Client: The target is a Phytophthora protein, biogenesis of lysosome-related organelles complex 1 subunit 6, possibly just one domain of it: MSNAFVATVQPSLDATIHRIAELKENQQRLLKVLEEQNAAIKSNRQLEDAAVVLEKLPFYAKKLQGIKLAMQEISTSTEKMKRRAEDLRIDAQSHAIKKENKRDAQSQWNKLYAAKSSSASAPPGPS

The starting design is a 65-residue minibinder: PSRIERLKRLLRRLERLIDELERVIEEAKTAKGEERGRLVSRAIDLIIEIIKTVFDIMDVLMSHN

Backbone model:
Amino acid sequence: MSNAFVATVQPSLDATIHRIAELKENQQRLLKVLEEQNAAIKSNRQLEDAAVVLEKLPFYAKKLQGIKLAMQEISTSTEKMKRRAEDLRIDAQSHAIKKENKRDAQSQWNKLYAAKSSSASAPPGPS
Amino acid sequence: PSRIERLKRLLRRLERLIDELERVIEEAKTAKGEERGRLVSRAIDLIIEIIKTVFDIMDVLMSHN
Repeated sequence: MSNAFVATVQPSLDATIHRIAELKENQQRLLKVLEEQNAAIKSNRQLEDAAVVLEKLPFYAKKLQGIKLAMQEISTSTEKMKRRAEDLRIDAQSHAIKKENKRDAQSQWNKLYAAKSSSASAPPGPS
Repeated sequence: PSRIERLKRLLRRLERLIDELERVIEEAKTAKGEERGRLVSRAIDLIIEIIKTVFDIMDVLMSHN
């Protein structure tokens, strides 16, 4: 498509993918530990194991609040990147049309308009 | 449902699960005996569900479908 899309959006997407991979790995380790602790508590019905785990629960809850905030941040950033990529696509098509399309790109405007007319409903309104 | 709608549903589920976890932990602090054990086990079950919900969110974020 256009180099502006790649230059603007791809580095942020790559950073987000790496952050997600790190979070997923850390969460898998935590999940395994918690499943083992819960199985021990359920099979033993013991007060001492429950008291030890109870002391750790606020720490886990605080970590999970941080992960919730990270997921909200990543979701918001991803939606902004999609919106910016769509804006860049529209600008690139506008510039191609304004150049009078003396090259093979001239037919792209017609194809885009015809495809939009045949397959699309009205664009979504403002939020 | 759209990718954005799935993300919104999963984020709301994540928020509800964390709110419930915090309530269960506070209740467990004052409970004793077998009631404390049940509440602690419920809290761990909630943490596990939260982690699975985070995995679902991560899968949606990494998906392009």

Where does it sit?

Consultant: Its two helices lie along the target's helices, against hydrophobic target residues such as Leu31, Leu34, Leu57, Leu64 and Met71, with polar ones such as Lys24, Asn38 and Lys42 alongside. The structures and the binding verdicts drawn from them are all computed, not measured.

Client: The first candidate changes the binder's second helix with R36Y, V40F and S41Y. Arg36 rests on target Leu54, Val40 on target Ala50, Val53, Leu54 and Leu57, and Ser41 hydrogen-bonds to target Asn38. How would you classify it?

Consultant: As affinity-reducing, by prediction. No reliable complex emerges. These aromatic rings may crowd the site, though none can be blamed individually.

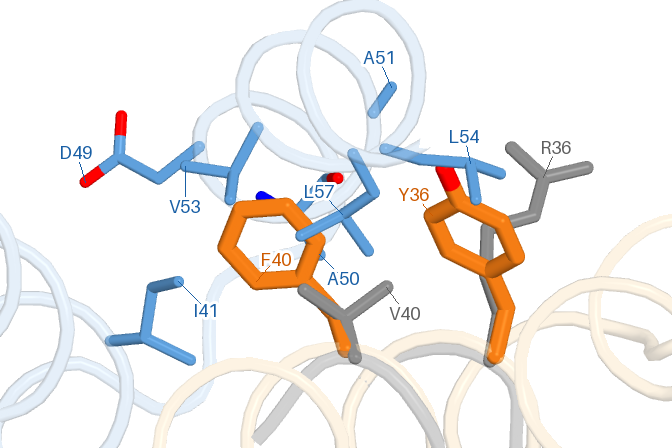
V40F and R36Y are overlaid on the earlier pose near target Ala50, Val53, Leu54 and Leu57, with old side chains gray, new ones orange and target residues blue. Each close-up shows one of several predicted models, with close polar atoms joined by dashes; the text follows the consensus of the predictions, so the two can differ.

Client: Take A28Q with V40A. Ala28, in the first helix, grazes target Leu54, while Val40 sits in that hydrophobic patch. Is binding predicted to be stronger?

Consultant: No, it appears weaker, and the binder's placement is uncertain. Alanine may leave the patch underfilled, but the glutamine could also be responsible.

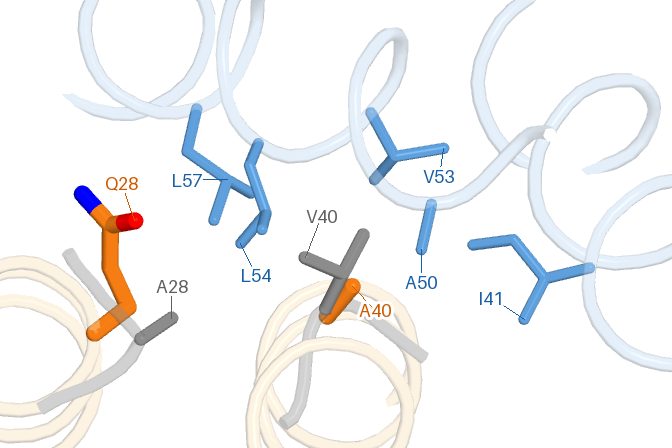
V40A and A28Q are shown with target Ala50, Val53, Leu54 and Leu57.

Client: Leu7, in the first helix, only brushes target Ser75. Is L7K likely to reinforce the interaction?

Consultant: Yes, the predicted gain is large. Lys7 packs against and hydrogen-bonds to target Ser75, and forms a salt bridge with target Glu79. A long, positive side chain probably suits this polar spot better than leucine. This becomes the running best.

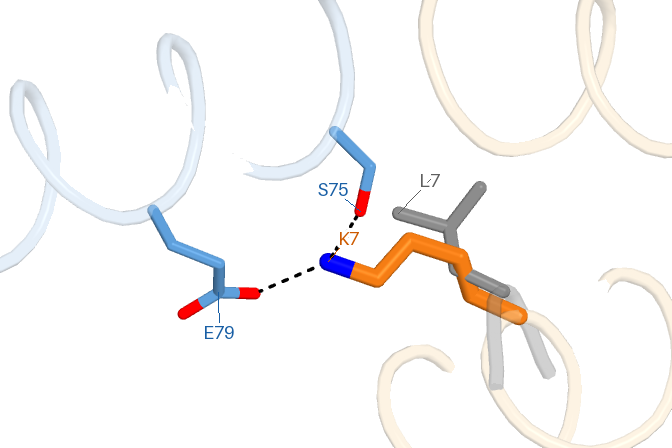
L7K is shown with target Ser75 and Glu79.

Client: Leu61, near the end of the second helix, lies against target Ile74 and Ser75. Does L61W give better affinity than the running best?

Consultant: No, predicted affinity is poorer. The tryptophan also reaches target Ile20 and Met71, but binder Leu11 loses target Met71 and binder Met62 loses target Ile17. The ring may gain its contacts at its neighbours' expense, so Leu61 stays.

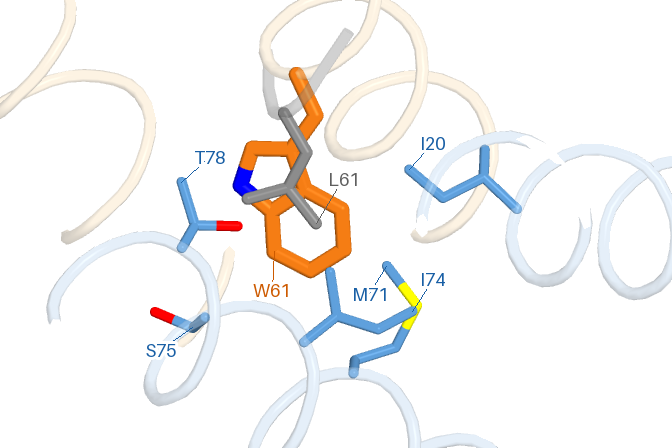
L61W is shown with target Ile20, Met71, Ile74 and Ser75.

Client: In the first helix, Ile4 skims target Glu79 and Glu15 leans on target Lys68. How would I4E with E15V change engagement?

Consultant: They weaken it in the model. Val15 still touches target Lys68 but cannot complement its charge, and Glu4 brings a negative charge close to target Glu79. Either could account for the loss.

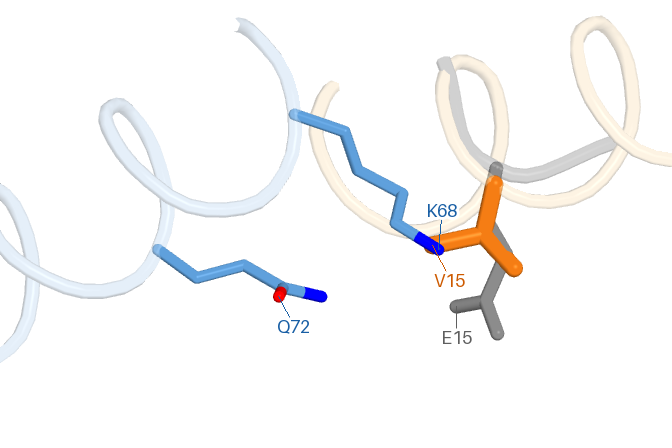
E15V is shown with target Lys68 and Gln72.

Client: In the second helix, Ile47 contacts target Leu34, Tyr60 and Leu64, and Met58 contacts target Ile20, Leu23, Lys24 and Met71. Where does I47A with M58E fall?

Consultant: It is predicted to enhance affinity, and both mutations carry forward. Ala47 keeps only target Leu34, while Glu58 gives up target Leu23 and hydrogen-bonds to target Gln27. Binder Ile44 and Ile48 gain contacts, although others disappear, including binder Ser41's hydrogen bond. The smaller residue may let the helix settle differently, or the new polar contact may help; their effects cannot be separated.

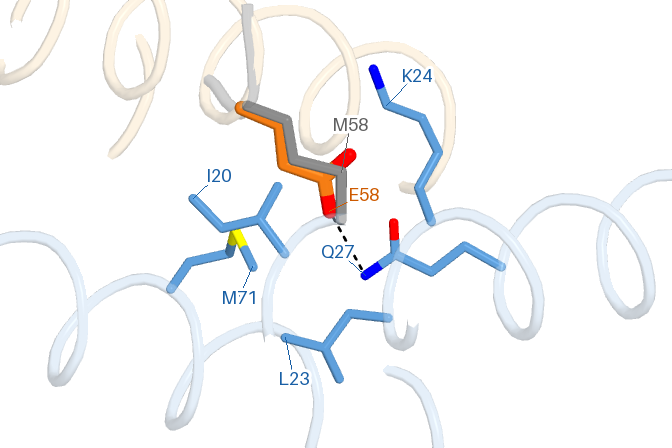
M58E is shown with target Ile20, Leu23, Lys24, Gln27 and Met71.

Client: Ile44, midway along that helix, now touches target Leu34, Asn38, Val53 and Leu57. Should I44L bind more strongly?

Consultant: Yes, stronger binding is predicted. Leu44 trades target Leu34 for Gln37, and binder Ser41 regains its hydrogen bond to target Asn38. Leucine branches farther from the backbone than isoleucine, which may fit better here. It joins the running best.

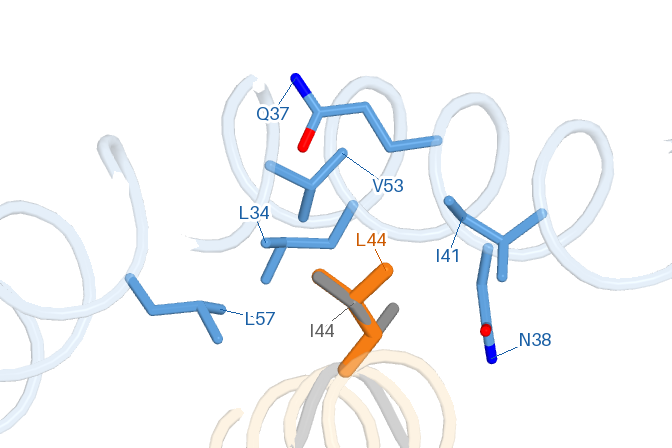
I44L is shown with target Leu34, Gln37, Asn38, Val53 and Leu57.

Client: Farther along, Ile51 nestles against target Leu30, Leu31 and Leu64. Would I51W reinforce the interaction?

Consultant: No, it is likely to undermine it severely, and the prediction offers no dependable arrangement. The space among those leucines probably suits a medium aliphatic side chain and cannot take an indole ring.

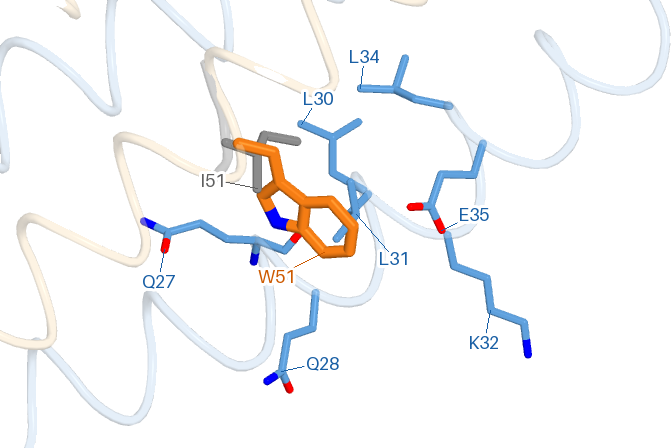
I51W is overlaid on the earlier pose near target Gln27, Leu30, Leu31 and Leu34.

Client: Ile18, in the first helix, meets target Gln65 and Lys68. Does I18F improve affinity?

Consultant: No, predicted affinity is about equal. Phe18 adds target Leu64, but binder Leu11 loses target Met71 and binder Leu21 loses target Ala61. Gains and losses may cancel, and the running best stands.

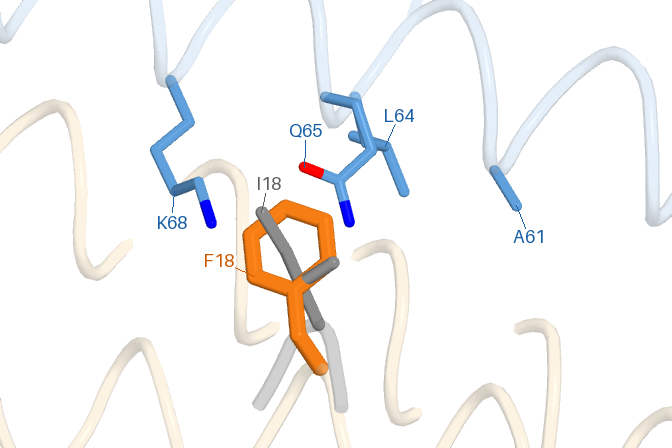
I18F is shown with target Ala61, Leu64, Gln65 and Lys68.

Client: Gly33, in the loop between the binder's helices, is just within reach of target Leu47. What would G33Y do to engagement?

Consultant: Modelled engagement is far weaker, with no trustworthy docking. So marginal a contact does not explain that. Glycine allows backbone angles that tyrosine disfavors, so the turn itself may suffer.

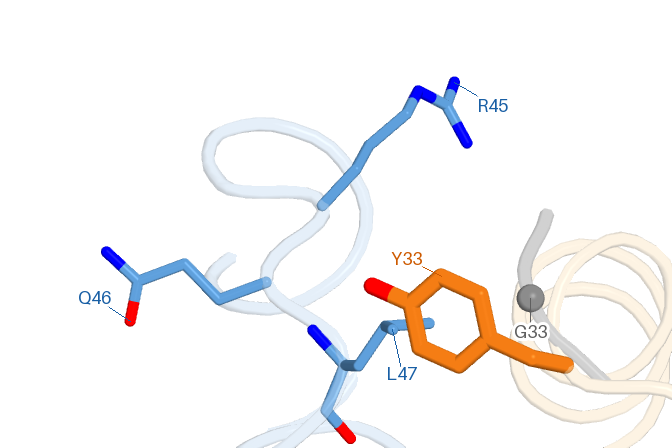
G33Y is overlaid on the earlier pose near target Arg45, Gln46 and Leu47.

Client: In the second helix, Ala47 touches target Leu34, and Phe55 covers target Lys24, Gln27, Gln28 and Leu31. How would you class A47P with F55Y?

Consultant: As sharply affinity-reducing, according to a prediction that leaves the binding geometry unresolved. Proline interrupts a helix's backbone hydrogen bonds, making it the natural suspect, but the tyrosine's hydroxyl cannot be cleared.

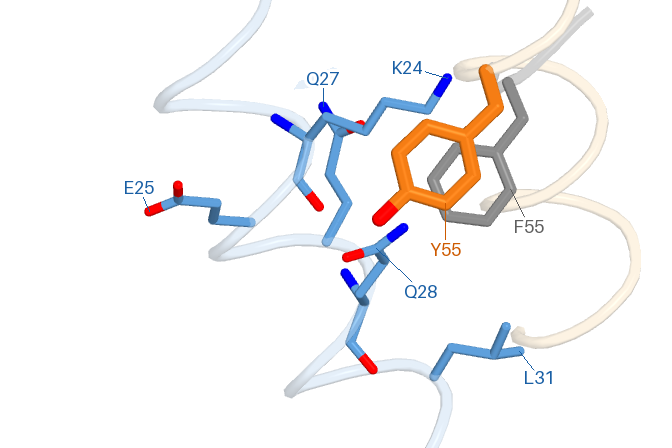
F55Y is overlaid on the earlier pose near target Lys24, Gln27, Gln28 and Leu31.

Client: Consider I18F, R36M and L61V together. Ile18 meets target Gln65 and Lys68, Arg36 meets target Leu54, and Leu61 meets target Ile20, Ile74 and Ser75. Is stronger binding expected?

Consultant: No, it appears comparable. Phe18 again adds target Leu64, and Met36 adds target Ala50 and Ala51. Val61 lies against target Ser75 and Thr78, with a backbone hydrogen bond to target Lys82. Binder Lys7 loses its salt bridge, however, which may offset the gains. None of these is kept.

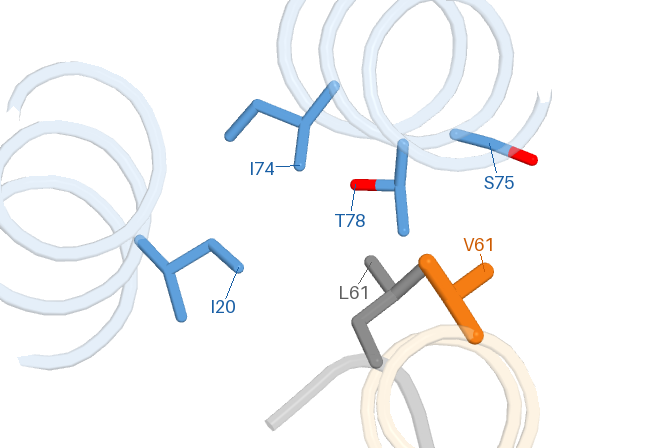
L61V is shown with target Ile20, Ile74, Ser75 and Thr78.

Client: Val54, in the second helix, sits against target Ile67 and Met71. Is V54L likely to reinforce binding?

Consultant: No, the prediction leaves it much as it is. Leu54 extends to target Gln27, while binder Phe55 loses target Leu31 and binder Leu11 loses target Met71. The extra carbon seems only to redistribute the packing, so Val54 remains.

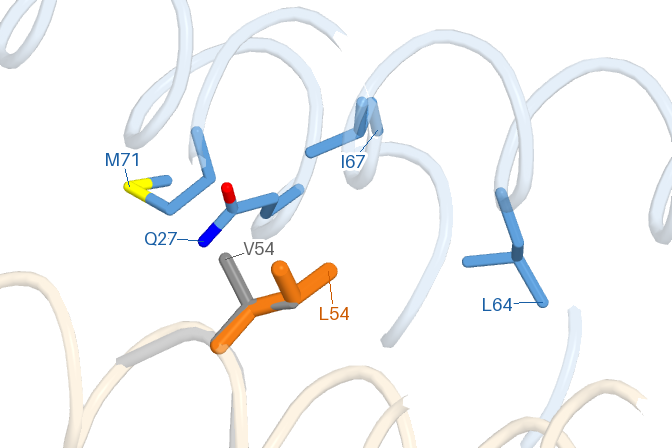
V54L is shown with target Gln27, Ile67 and Met71.

Client: Leu11, in the first helix, touches target Met71. Asp45, in the second, hydrogen-bonds to target Asn38 and pairs with target Lys42. Does L11G with D45V offer better affinity?

Consultant: No, predicted affinity is much poorer, and the complex is poorly defined. Glycine removes packing and can loosen a helix, while valine can make neither of the aspartate's polar interactions. Both are plausible causes.

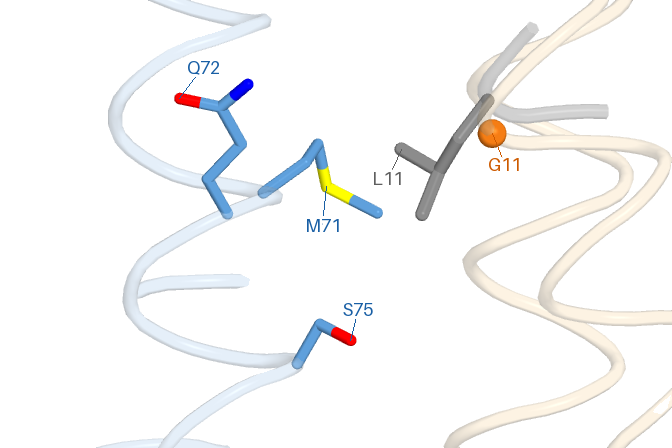
L11G is shown with target Met71, Gln72 and Ser75.

Client: Along the second helix, Gly37 grazes target Ile41 and Ala50, Ala47 touches target Leu34, and Ile51 sits among target Leu30, Leu31 and Leu64. How would G37I, A47L and I51E change engagement?

Consultant: They greatly weaken predicted engagement, leaving no credible binding mode. Burying a negative charge among leucines is usually costly, so Glu51 is suspect, though added bulk at the other positions might contribute.

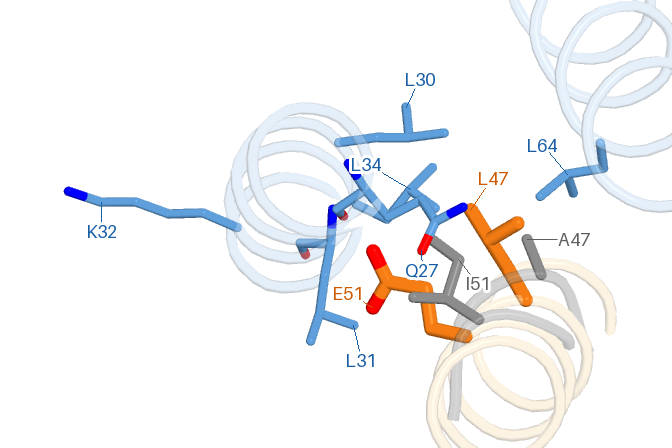
I51E and A47L are overlaid on the earlier pose near target Leu30, Leu31, Leu34 and Leu64.

Client: Now combine I18F, G37I and L61V. Ile18 still meets target Gln65 and Lys68, Gly37 grazes target Ile41 and Ala50, and Leu61 meets target Ile20, Ile74 and Ser75. Which class is that?

Consultant: Affinity-enhancing, by prediction, and all three carry forward. Ile37 packs against target Arg45, Gln46 and Leu47 in and beside the target's loop, and binder Glu34 forms a salt bridge with target Arg45. Phe18 and Val61 repeat their earlier contacts, and target Glu79 pairs with binder Arg3 in place of Lys7. Since I18F and L61V were neutral alongside R36M, Ile37 may make the difference, but it is never tested alone.

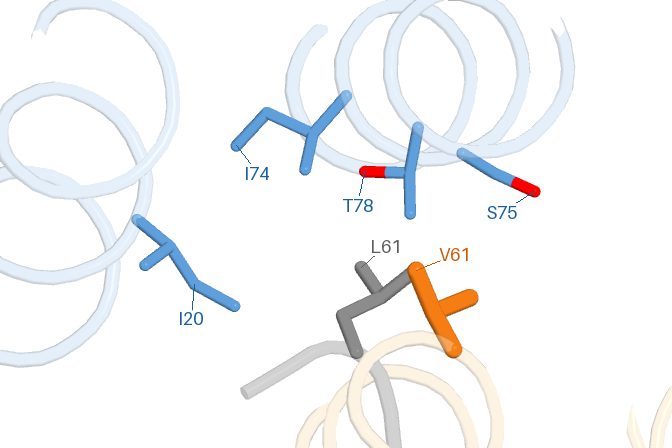
L61V is shown beside target Ile20, Ile74, Ser75 and Thr78.

Client: Neighbouring Arg38 on the binder makes only glancing contact with target Arg45. Is R38N predicted to bind more strongly?

Consultant: No, it appears comparable. Asn38 on the binder hydrogen-bonds to target Arg45, but such a peripheral bond may add little in competition with water. The running best is unchanged.

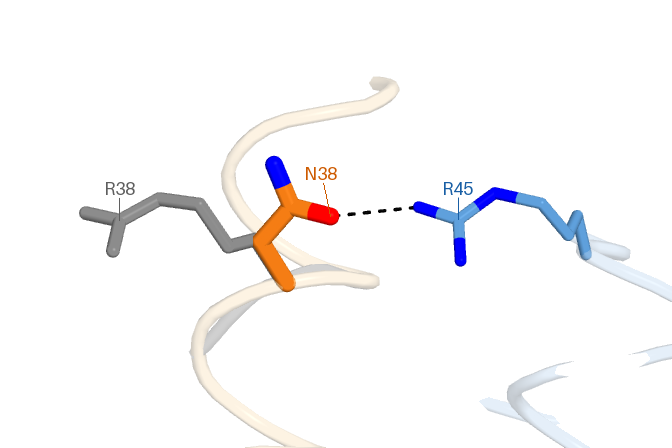
R38N is shown with target Arg45.

Client: Which design comes out best overall?

Consultant: The one carrying L7K, I18F, G37I, I44L, I47A, M58E and L61V. Its interface is confidently modelled, and it is predicted to bind far better than the starting design.

Its sequence is: PSRIERKKRLLRRLERLFDELERVIEEAKTAKGEERIRLVSRALDLAIEIIKTVFDIEDVVMSHN

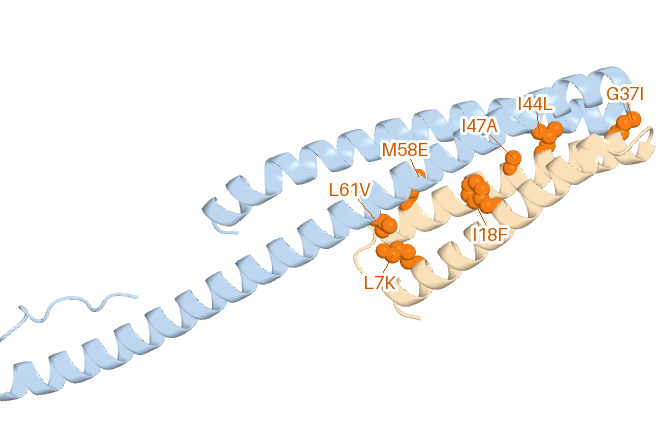
The whole final complex is shown with the target pale blue, the binder pale orange and side chains that differ from the start as orange spheres.

Client: What does this target want from a binder?

Consultant: The predictions favor a hydrophobic face of mostly moderate side chains along the binder's second helix: Val40, Leu44, Ile48, Ile51 and Val54, with Phe55 beside them. Binder Phe18 covers target Leu64, though isoleucine does about as well there. Ile37, Ala47, Glu58 and Val61 on the binder are supported only in combination with other mutations.

Around that face, they favor polar partners matched to the target. The clearest is binder Lys7, near target Ser75 and Glu79. The best design also pairs binder Glu15, Glu34, Asp45 and Asp59 with target Lys68, Arg45, Lys42 and Lys24, respectively.

They disfavor tryptophan at binder positions 51 and 61 and tyrosine in place of loop Gly33. Combined mutations also suggest avoiding charge at binder position 51, proline or glycine within the helices at 47 or 11, resizing Val40, and acid near target Glu79. Extra contacts alone are not enough, since they often come with losses elsewhere.